# Fitting a nanobody to a methylated-DNA--protein-cysteine methyltransferase

This site on a gammaproteobacterial methylated-DNA--protein-cysteine methyltransferase poses a mixed chemical problem. Its helices present leucine, valine and methionine beside polar and acidic groups, while nearby loops offer backbone hydrogen bonds, an arginine and a tryptophan. A nanobody has to cover the greasy surface without leaving buried polar groups unpaired.

Target sequence: MTQEEKVQAILLVVASIPSGKVCTYGKIAEMASLKGHARLVGTVMKKLPSGSRIPWFRVINSQGKISFPENSEKYQQQKSLLEQEGIVFKGTKIDLKVAMWQV

Starting nanobody: EVQLVESGGGLVQAGGSLRLFCAASGFTFSKAIMAWLRQAPGKRREWVATITANGKTLYADSVKDRFTISRDNAKNTVSLQMNSLKPEDTAIYFCARLYIEISEGGAELKYYWGQGTQVTVSS

Folding the sequences together gives this model.
């Protein structure tokens, strides 16, 4: 796969995450046929242009947590967007048994 | 020109099965990500299933374990096997080619749509 094809595959998986659900970097990589490329998913998400309509905020780490620092503006933005969709946090953690997109 | 032509819709009793087909042309099908969506009367179009170029499948919770999406790259077709049909599955089913358009205004999911095929599930 070319780099462009990898980016397309990753973004299409992310775009498919339903409202009210979340998915992890590693699972997104697996669904994009890029098993073991969770870091690439992170890089692609980081490089999304401002104003993108891809649901970047539905992507979390394998611990059920937002990857941005808790005191950052990005953390608060992502948490707010997830809460607007009905995602419940217990402290910093999302219960993946409830919120994980079942693929 | 991208063209997607759905077929295989019809009337079926609850508990029954139906197989939808989509013939694709105008793009490199083997590299495309394909999907089925549906629109019930009075409702917004909702995602049903996606199949990646490499054959990985994704399903909406409402159809998981009942529907199977598959592709045939030699024939440029995508299909949807629908089992254990319920009246709630009644809708126009659309085949779609998905891609991410990246521009200065951001990244956005775009669809090329077929005309759709009607599936009616009677109780």
């Amino acid at each position: 796969m070319t780099q462009e094809e990898k980016v397309q595959a990753i973004l299409l998986v992310v775009a498919s995450i339903p409202s009210g659900k979340v998915c992890t970097y590693g699972k997104i990589a697996e669904m994009a046929s890029l098993k073991g490329h969770a870091r690439l998913v992170g890089t692609v998400m980081k490089k999304l242009p401002s104003g993108s309509r891809i649901p970047w905020f539905r992507v979390i780490n394998s611990q059920g947590k937002i990857s941005f620092p808790e005191n950052s503006e990005k953390y608060q933005q992502q948490k707010s967007l997830l809460e607007q969709e009905g995602i419940v946090f217990k402290g910093t953690k999302i219960d993946l048994k409830v919120a994980m997109w079942q693929v | 020109e991208v063209q997607l032509v759905e077929s295989g819709g019809g009337l079926v009793q609850a508990g029954g099965s139906l197989r939808l087909f989509c013939a694709a042309s105008g793009f490199t099908f083997s590299k495309a990500i394909m999907a089925w969506l549906r629109q019930a009367p009075g409702k917004r179009r909702e995602w049903v299933a996606t199949i990646t170029a490499n054959g990985k499948t994704l399903y909406a919770d409402s159809v998981k374990d009942r529907f199977t999406i598959s592709r045939d790259n030699a024939k440029n077709t995508v299909s949807l096997q629908m089992n254990s049909l319920k009246p709630e599955d009644t809708a126009i089913y659309f085949c779609a080619r998905l891609y991410i358009e990246i521009s200065e205004g951001g990244a956005e999911l775009k669809y090329y749509w077929g005309q759709g095929t009607q599936v009616t599930v009677s109780s």

None of these binders has been made or tested, and all structures and binding effects are predictions. Residues are numbered sequentially along each chain, not by an antibody scheme, and belong to the nanobody unless labelled as the target's.

In the starting model, the third binding loop, CDR3, lays L98, I100 and L109 against a target helix and meets a target loop through A107 and E108. In CDR1, K31 pairs with target E5 and I33 touches target L12. CDR2 and the framework cover target M31 and W101. Each variant is compared with its parent, the best design up to that point.

## A107->V

With A107->V, predicted binding is greatly reduced. The parent's alanine hydrogen-bonds through its backbone to target S52 and R53, whereas the variant cannot be placed reliably. A branched side chain may crowd this close approach between the chains.

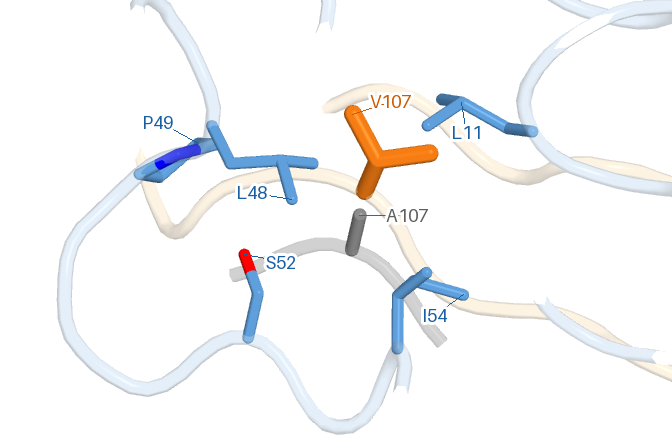
A107->V laid onto the parent's pose near target L48, P49 and S52, with the old side chain gray, the new one orange and target residues blue. The close-ups each come from a single predicted structure, whose polar contacts are dashed; the text counts only contacts that most of the models share.

## A107->H and E108->D

Combining A107->H with E108->D weakens the modelled interaction. E108 normally lies against target R53 and forms a salt bridge with it. The shorter aspartate might reach less well, but no dependable structure emerges, and the histidine could equally be responsible.

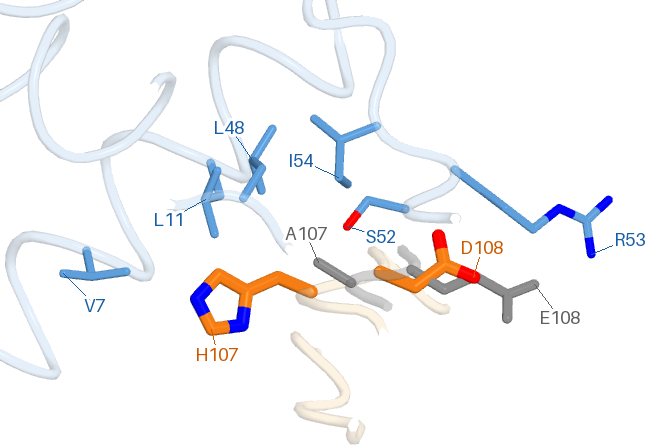
A107->H and E108->D laid onto the parent's pose near target S52, R53 and I54.

## N54->A and A107->S

N54->A plus A107->S sharply reduces predicted binding. N54 only grazes target M1 and S33, so suspicion falls on position 107, where even a small hydroxyl may be unwelcome. The variant's pose is too uncertain to confirm this.

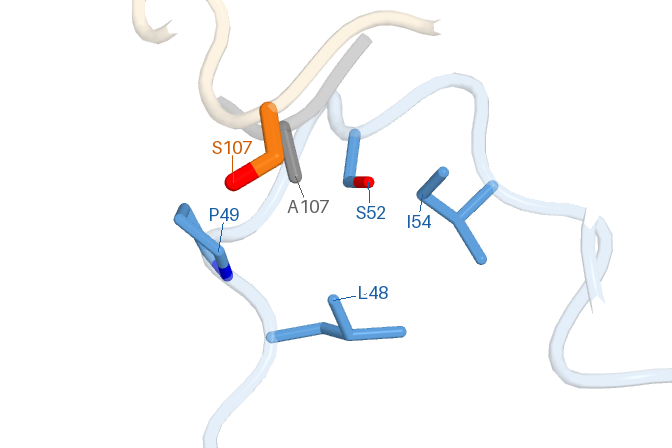
A107->S beside target L48, P49, S52 and I54.

## Y59->M and I100->L

The modelled interaction gets much weaker with Y59->M and I100->L, and no convincing complex forms. In the parent, Y59 merely brushes target W101, while I100 nestles against target Q8, L11 and L12 and hydrogen-bonds through its backbone to that glutamine. Leucine is just as greasy but branches elsewhere, so shape may matter here.

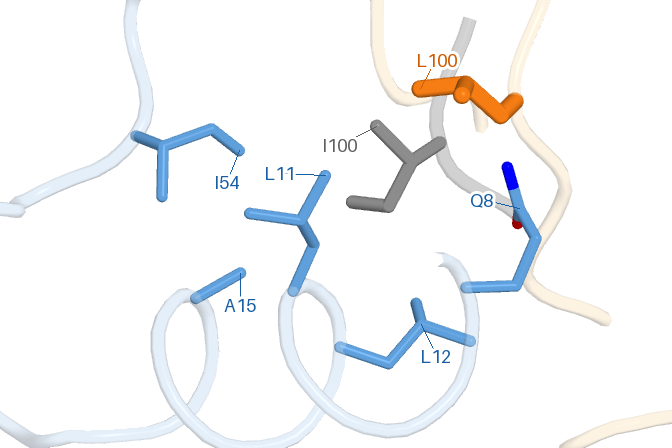
I100->L laid onto the parent's pose near target Q8, L11 and L12.

## I100->L and E108->R

Pairing I100->L with E108->R also greatly reduces predicted binding, leaving the pose unresolved. Arginine would put a positive charge opposite target R53 in place of a salt bridge. Repulsion is plausible, though its effect cannot be separated from the leucine's.

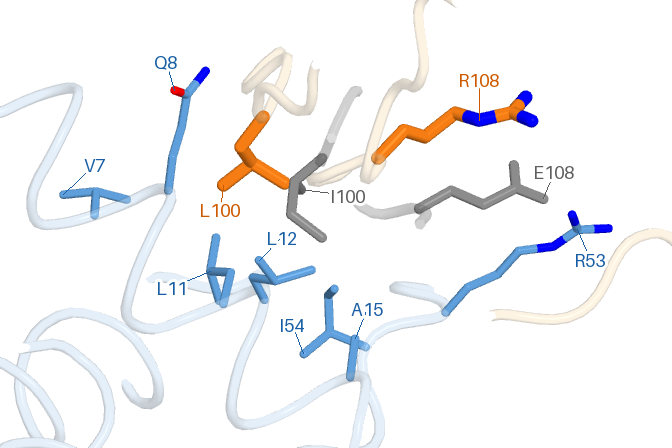
I100->L and E108->R with target Q8, L11, L12 and R53.

## N54->T and L109->V

N54->T with L109->V leaves predicted binding about unchanged, and neither is kept. T54 skims target S33, and valine loosens the contact that leucine makes with target A15. That packing appears to tolerate some trimming.

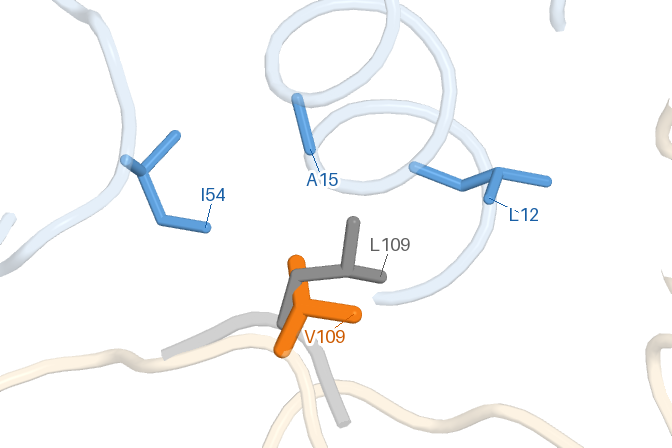
L109->V near target L12, A15 and I54.

## I33->T and A107->L

Together, I33->T and A107->L make the modelled interaction far weaker. Threonine adds polarity where I33 meets target L12, and leucine adds bulk beside the target loop. No trustworthy pose shows which matters, but the result resembles that of valine alone at 107.

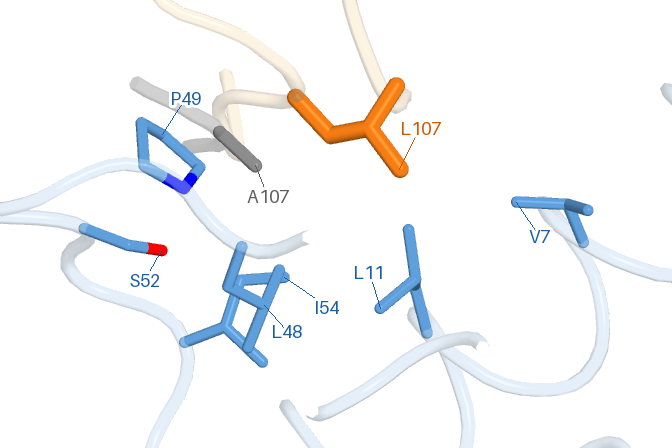
A107->L near target L11, L48, P49 and S52.

## Y99->W and G106->L

Predicted binding is reduced by Y99->W with G106->L. The original contacts are light: Y99 with target Q8 and L12, and G106 with target P49, G51 and S52. Either enlargement could disturb CDR3's shape, although the variant's placement is too doubtful to tell.

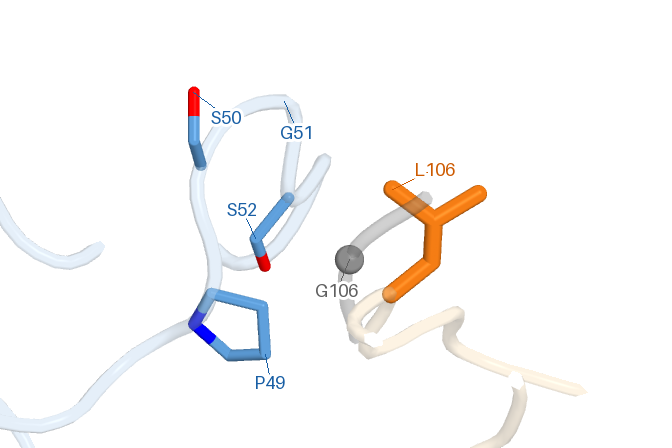
G106->L beside target P49, S50, G51 and S52.

## I33->A

With I33->A, predicted binding is greatly improved, and this variant becomes the parent. Isoleucine presses on target L12, while alanine hardly reaches it. Less contact does not itself explain the gain. One inference is that isoleucine crowds a spot also served by L98 and I100, and that a methyl group lets the surfaces settle together.

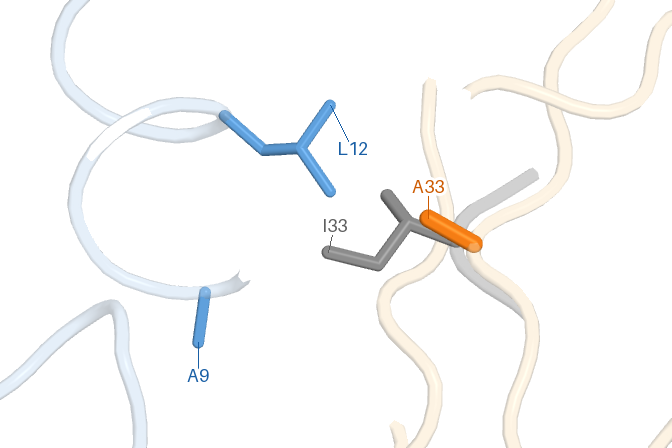
I33->A near target A9 and L12.

## G106->A

On the A33 parent, G106->A weakens the modelled interaction. Position 106 still skims target P49, G51 and S52. Elsewhere, G105 gains a backbone hydrogen bond with target G51, but K56 loses its packing against target M31. Glycine's flexibility may help seat the whole nanobody.

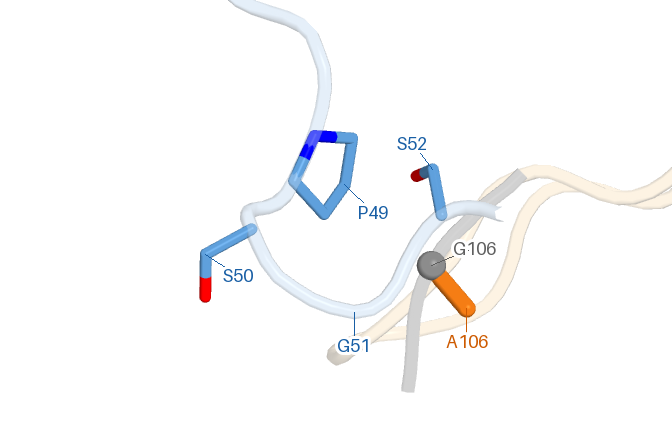
G106->A beside target P49, S50, G51 and S52.

## Y99->S

Y99->S causes a large drop in predicted binding, with no reliable pose. Tyrosine only brushes target Q8 in the parent, so direct contacts do not account for the loss. Its ring may instead support the conformation of CDR3.

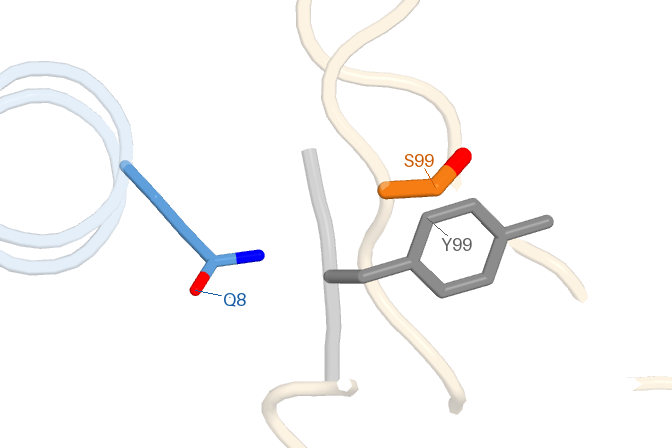
Y99->S near target Q8.

## N54->K and L98->Q

The modelled interaction gets stronger with N54->K and L98->Q, and both are carried forward. In this parent, N54 rests on target S33, and the longer lysine packs against target M1 as well. Glutamine preserves the contact with target L12, and framework K64 gains a hydrogen bond to the backbone of target V103. Wider coverage may help, but neither mutation can be credited alone.

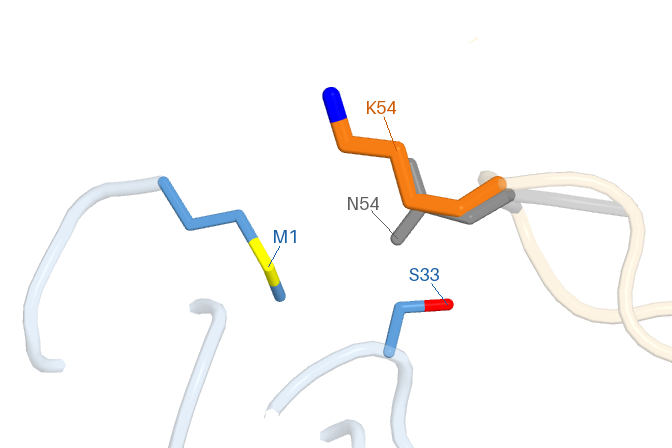
N54->K beside target M1 and S33.

## G105->T

Predicted binding is essentially unchanged by G105->T, so the parent stays. Glycine's faint contacts with target G51 and S52 give way to a backbone hydrogen bond with target G51. Such a bond need not pay, since it may simply replace one to water.

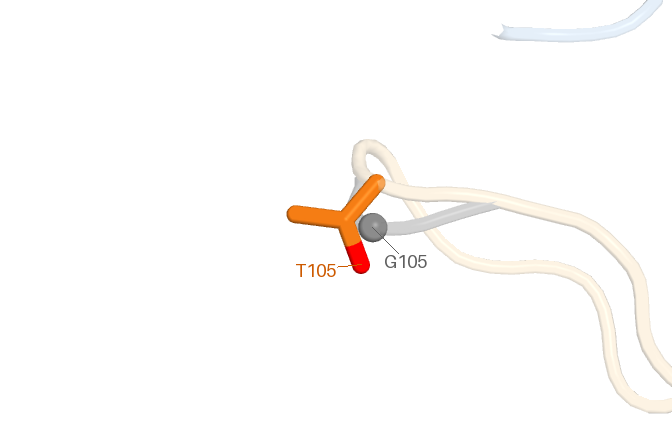
G105->T, with no target residue close enough to be drawn.

## I100->Y and G105->H

I100->Y with G105->H leaves the modelled interaction much weaker and the binding geometry uncertain. G105 has little contact to lose, whereas I100 sits against target Q8, L11 and L12. A bulky phenol may not fit there, though the histidine could contribute.

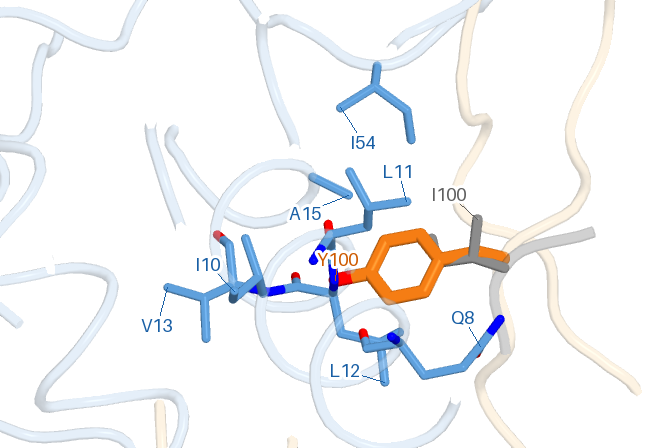
I100->Y laid onto the parent's pose near target Q8, L11, L12 and A15.

## L58->I and I102->F

L58->I plus I102->F improves predicted binding, and both join the parent. Position 58 keeps target W101 and exchanges target M31 for target S16 and V103. Phenylalanine packs against target V7 and L11, which I102 scarcely reaches. The pair's new packing plausibly outweighs the loss of K64's hydrogen bond to target V103.

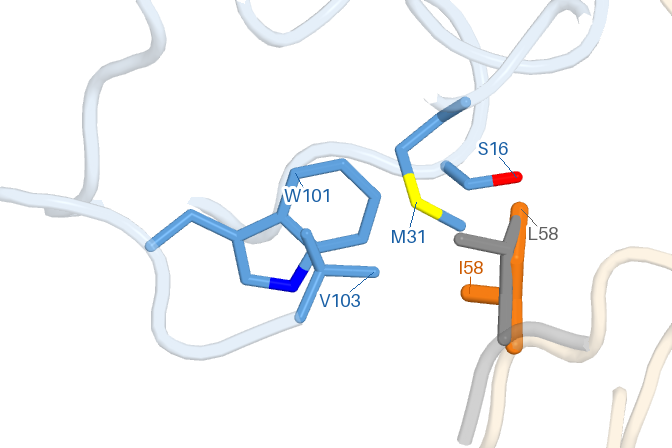
L58->I among target S16, M31, W101 and V103.

## Y99->H and A107->D

With Y99->H and A107->D, predicted binding falls steeply. Histidine gains a hydrogen bond to target Q8. Aspartate keeps the backbone pairing with target R53, lies against target P49 and S52, and hydrogen-bonds through its side chain to that loop. Meanwhile, F102 loses its packing on target V7. Stripping water from a carboxylate, or losing the tyrosine, may cost more than the new bonds return.

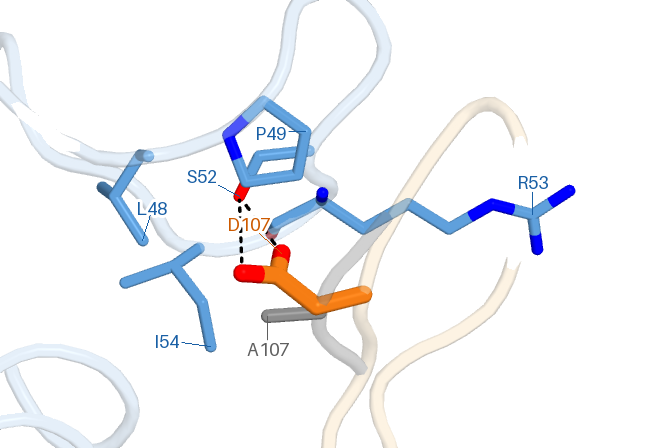
A107->D beside target P49, S52 and R53.

## G106->T and L109->F

G106->T with L109->F makes the modelled interaction far weaker. Threonine now presses on target G51, and phenylalanine reaches target L12 as well as target A15. G105 also gains a backbone bond with target G51. However, A107 loses its backbone pairing with target R53, E108 stops packing against that arginine, and I58 loses its packing on target V103. The added bulk seems to displace established contacts.

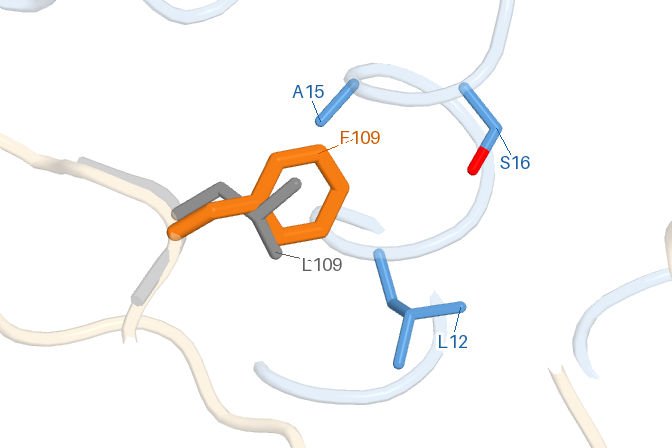
L109->F near target L12, A15 and S16.

## The design with I33->A, N54->K, L58->I, L98->Q and I102->F

The best design overall carries these five mutations. Its predicted binding is greatly improved over the start, and its interface is modelled with confidence.

Final nanobody: EVQLVESGGGLVQAGGSLRLFCAASGFTFSKAAMAWLRQAPGKRREWVATITAKGKTIYADSVKDRFTISRDNAKNTVSLQMNSLKPEDTAIYFCARQYIEFSEGGAELKYYWGQGTQVTVSS

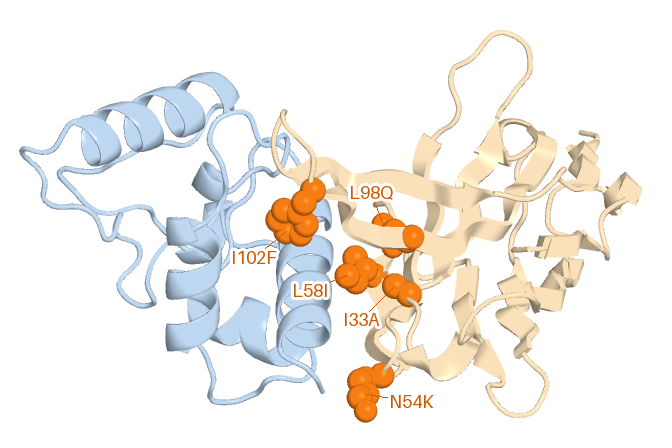
The whole final complex, with the target pale blue, the nanobody pale orange and side chains that differ from the start as orange spheres.

## What this target wants from a binder

The predictions favor a closely fitted hydrophobic surface along the target helix: I100 against target Q8, L11 and L12, F102 against target V7 and L11, and an aliphatic residue at 109 near target A15. Beside target L12, glutamine is accommodated at 98, and a small alanine at 33 gives the clearest single gain.

At the target loop, they favor flexible G106, small A107 with its backbone bonded to target S52 and R53, and acidic E108 opposite target R53. Tyrosine is best retained at 99 despite its slight contact.

Around the edges, the favored model pairs K31 with target E5 and K64 with the backbone of target Q102. Long lysine side chains at 54 and 56 cover target M1, S33 and M31, while hydrophobic I58 meets target S16, W101 and V103.

The predictions argue against replacing Y99, I100, G106, A107 or E108. Every variant that does so fares worse, although I100 and E108 are only ever changed alongside another residue. They also caution against adding bulk or hydrogen bonds at the expense of the fit elsewhere.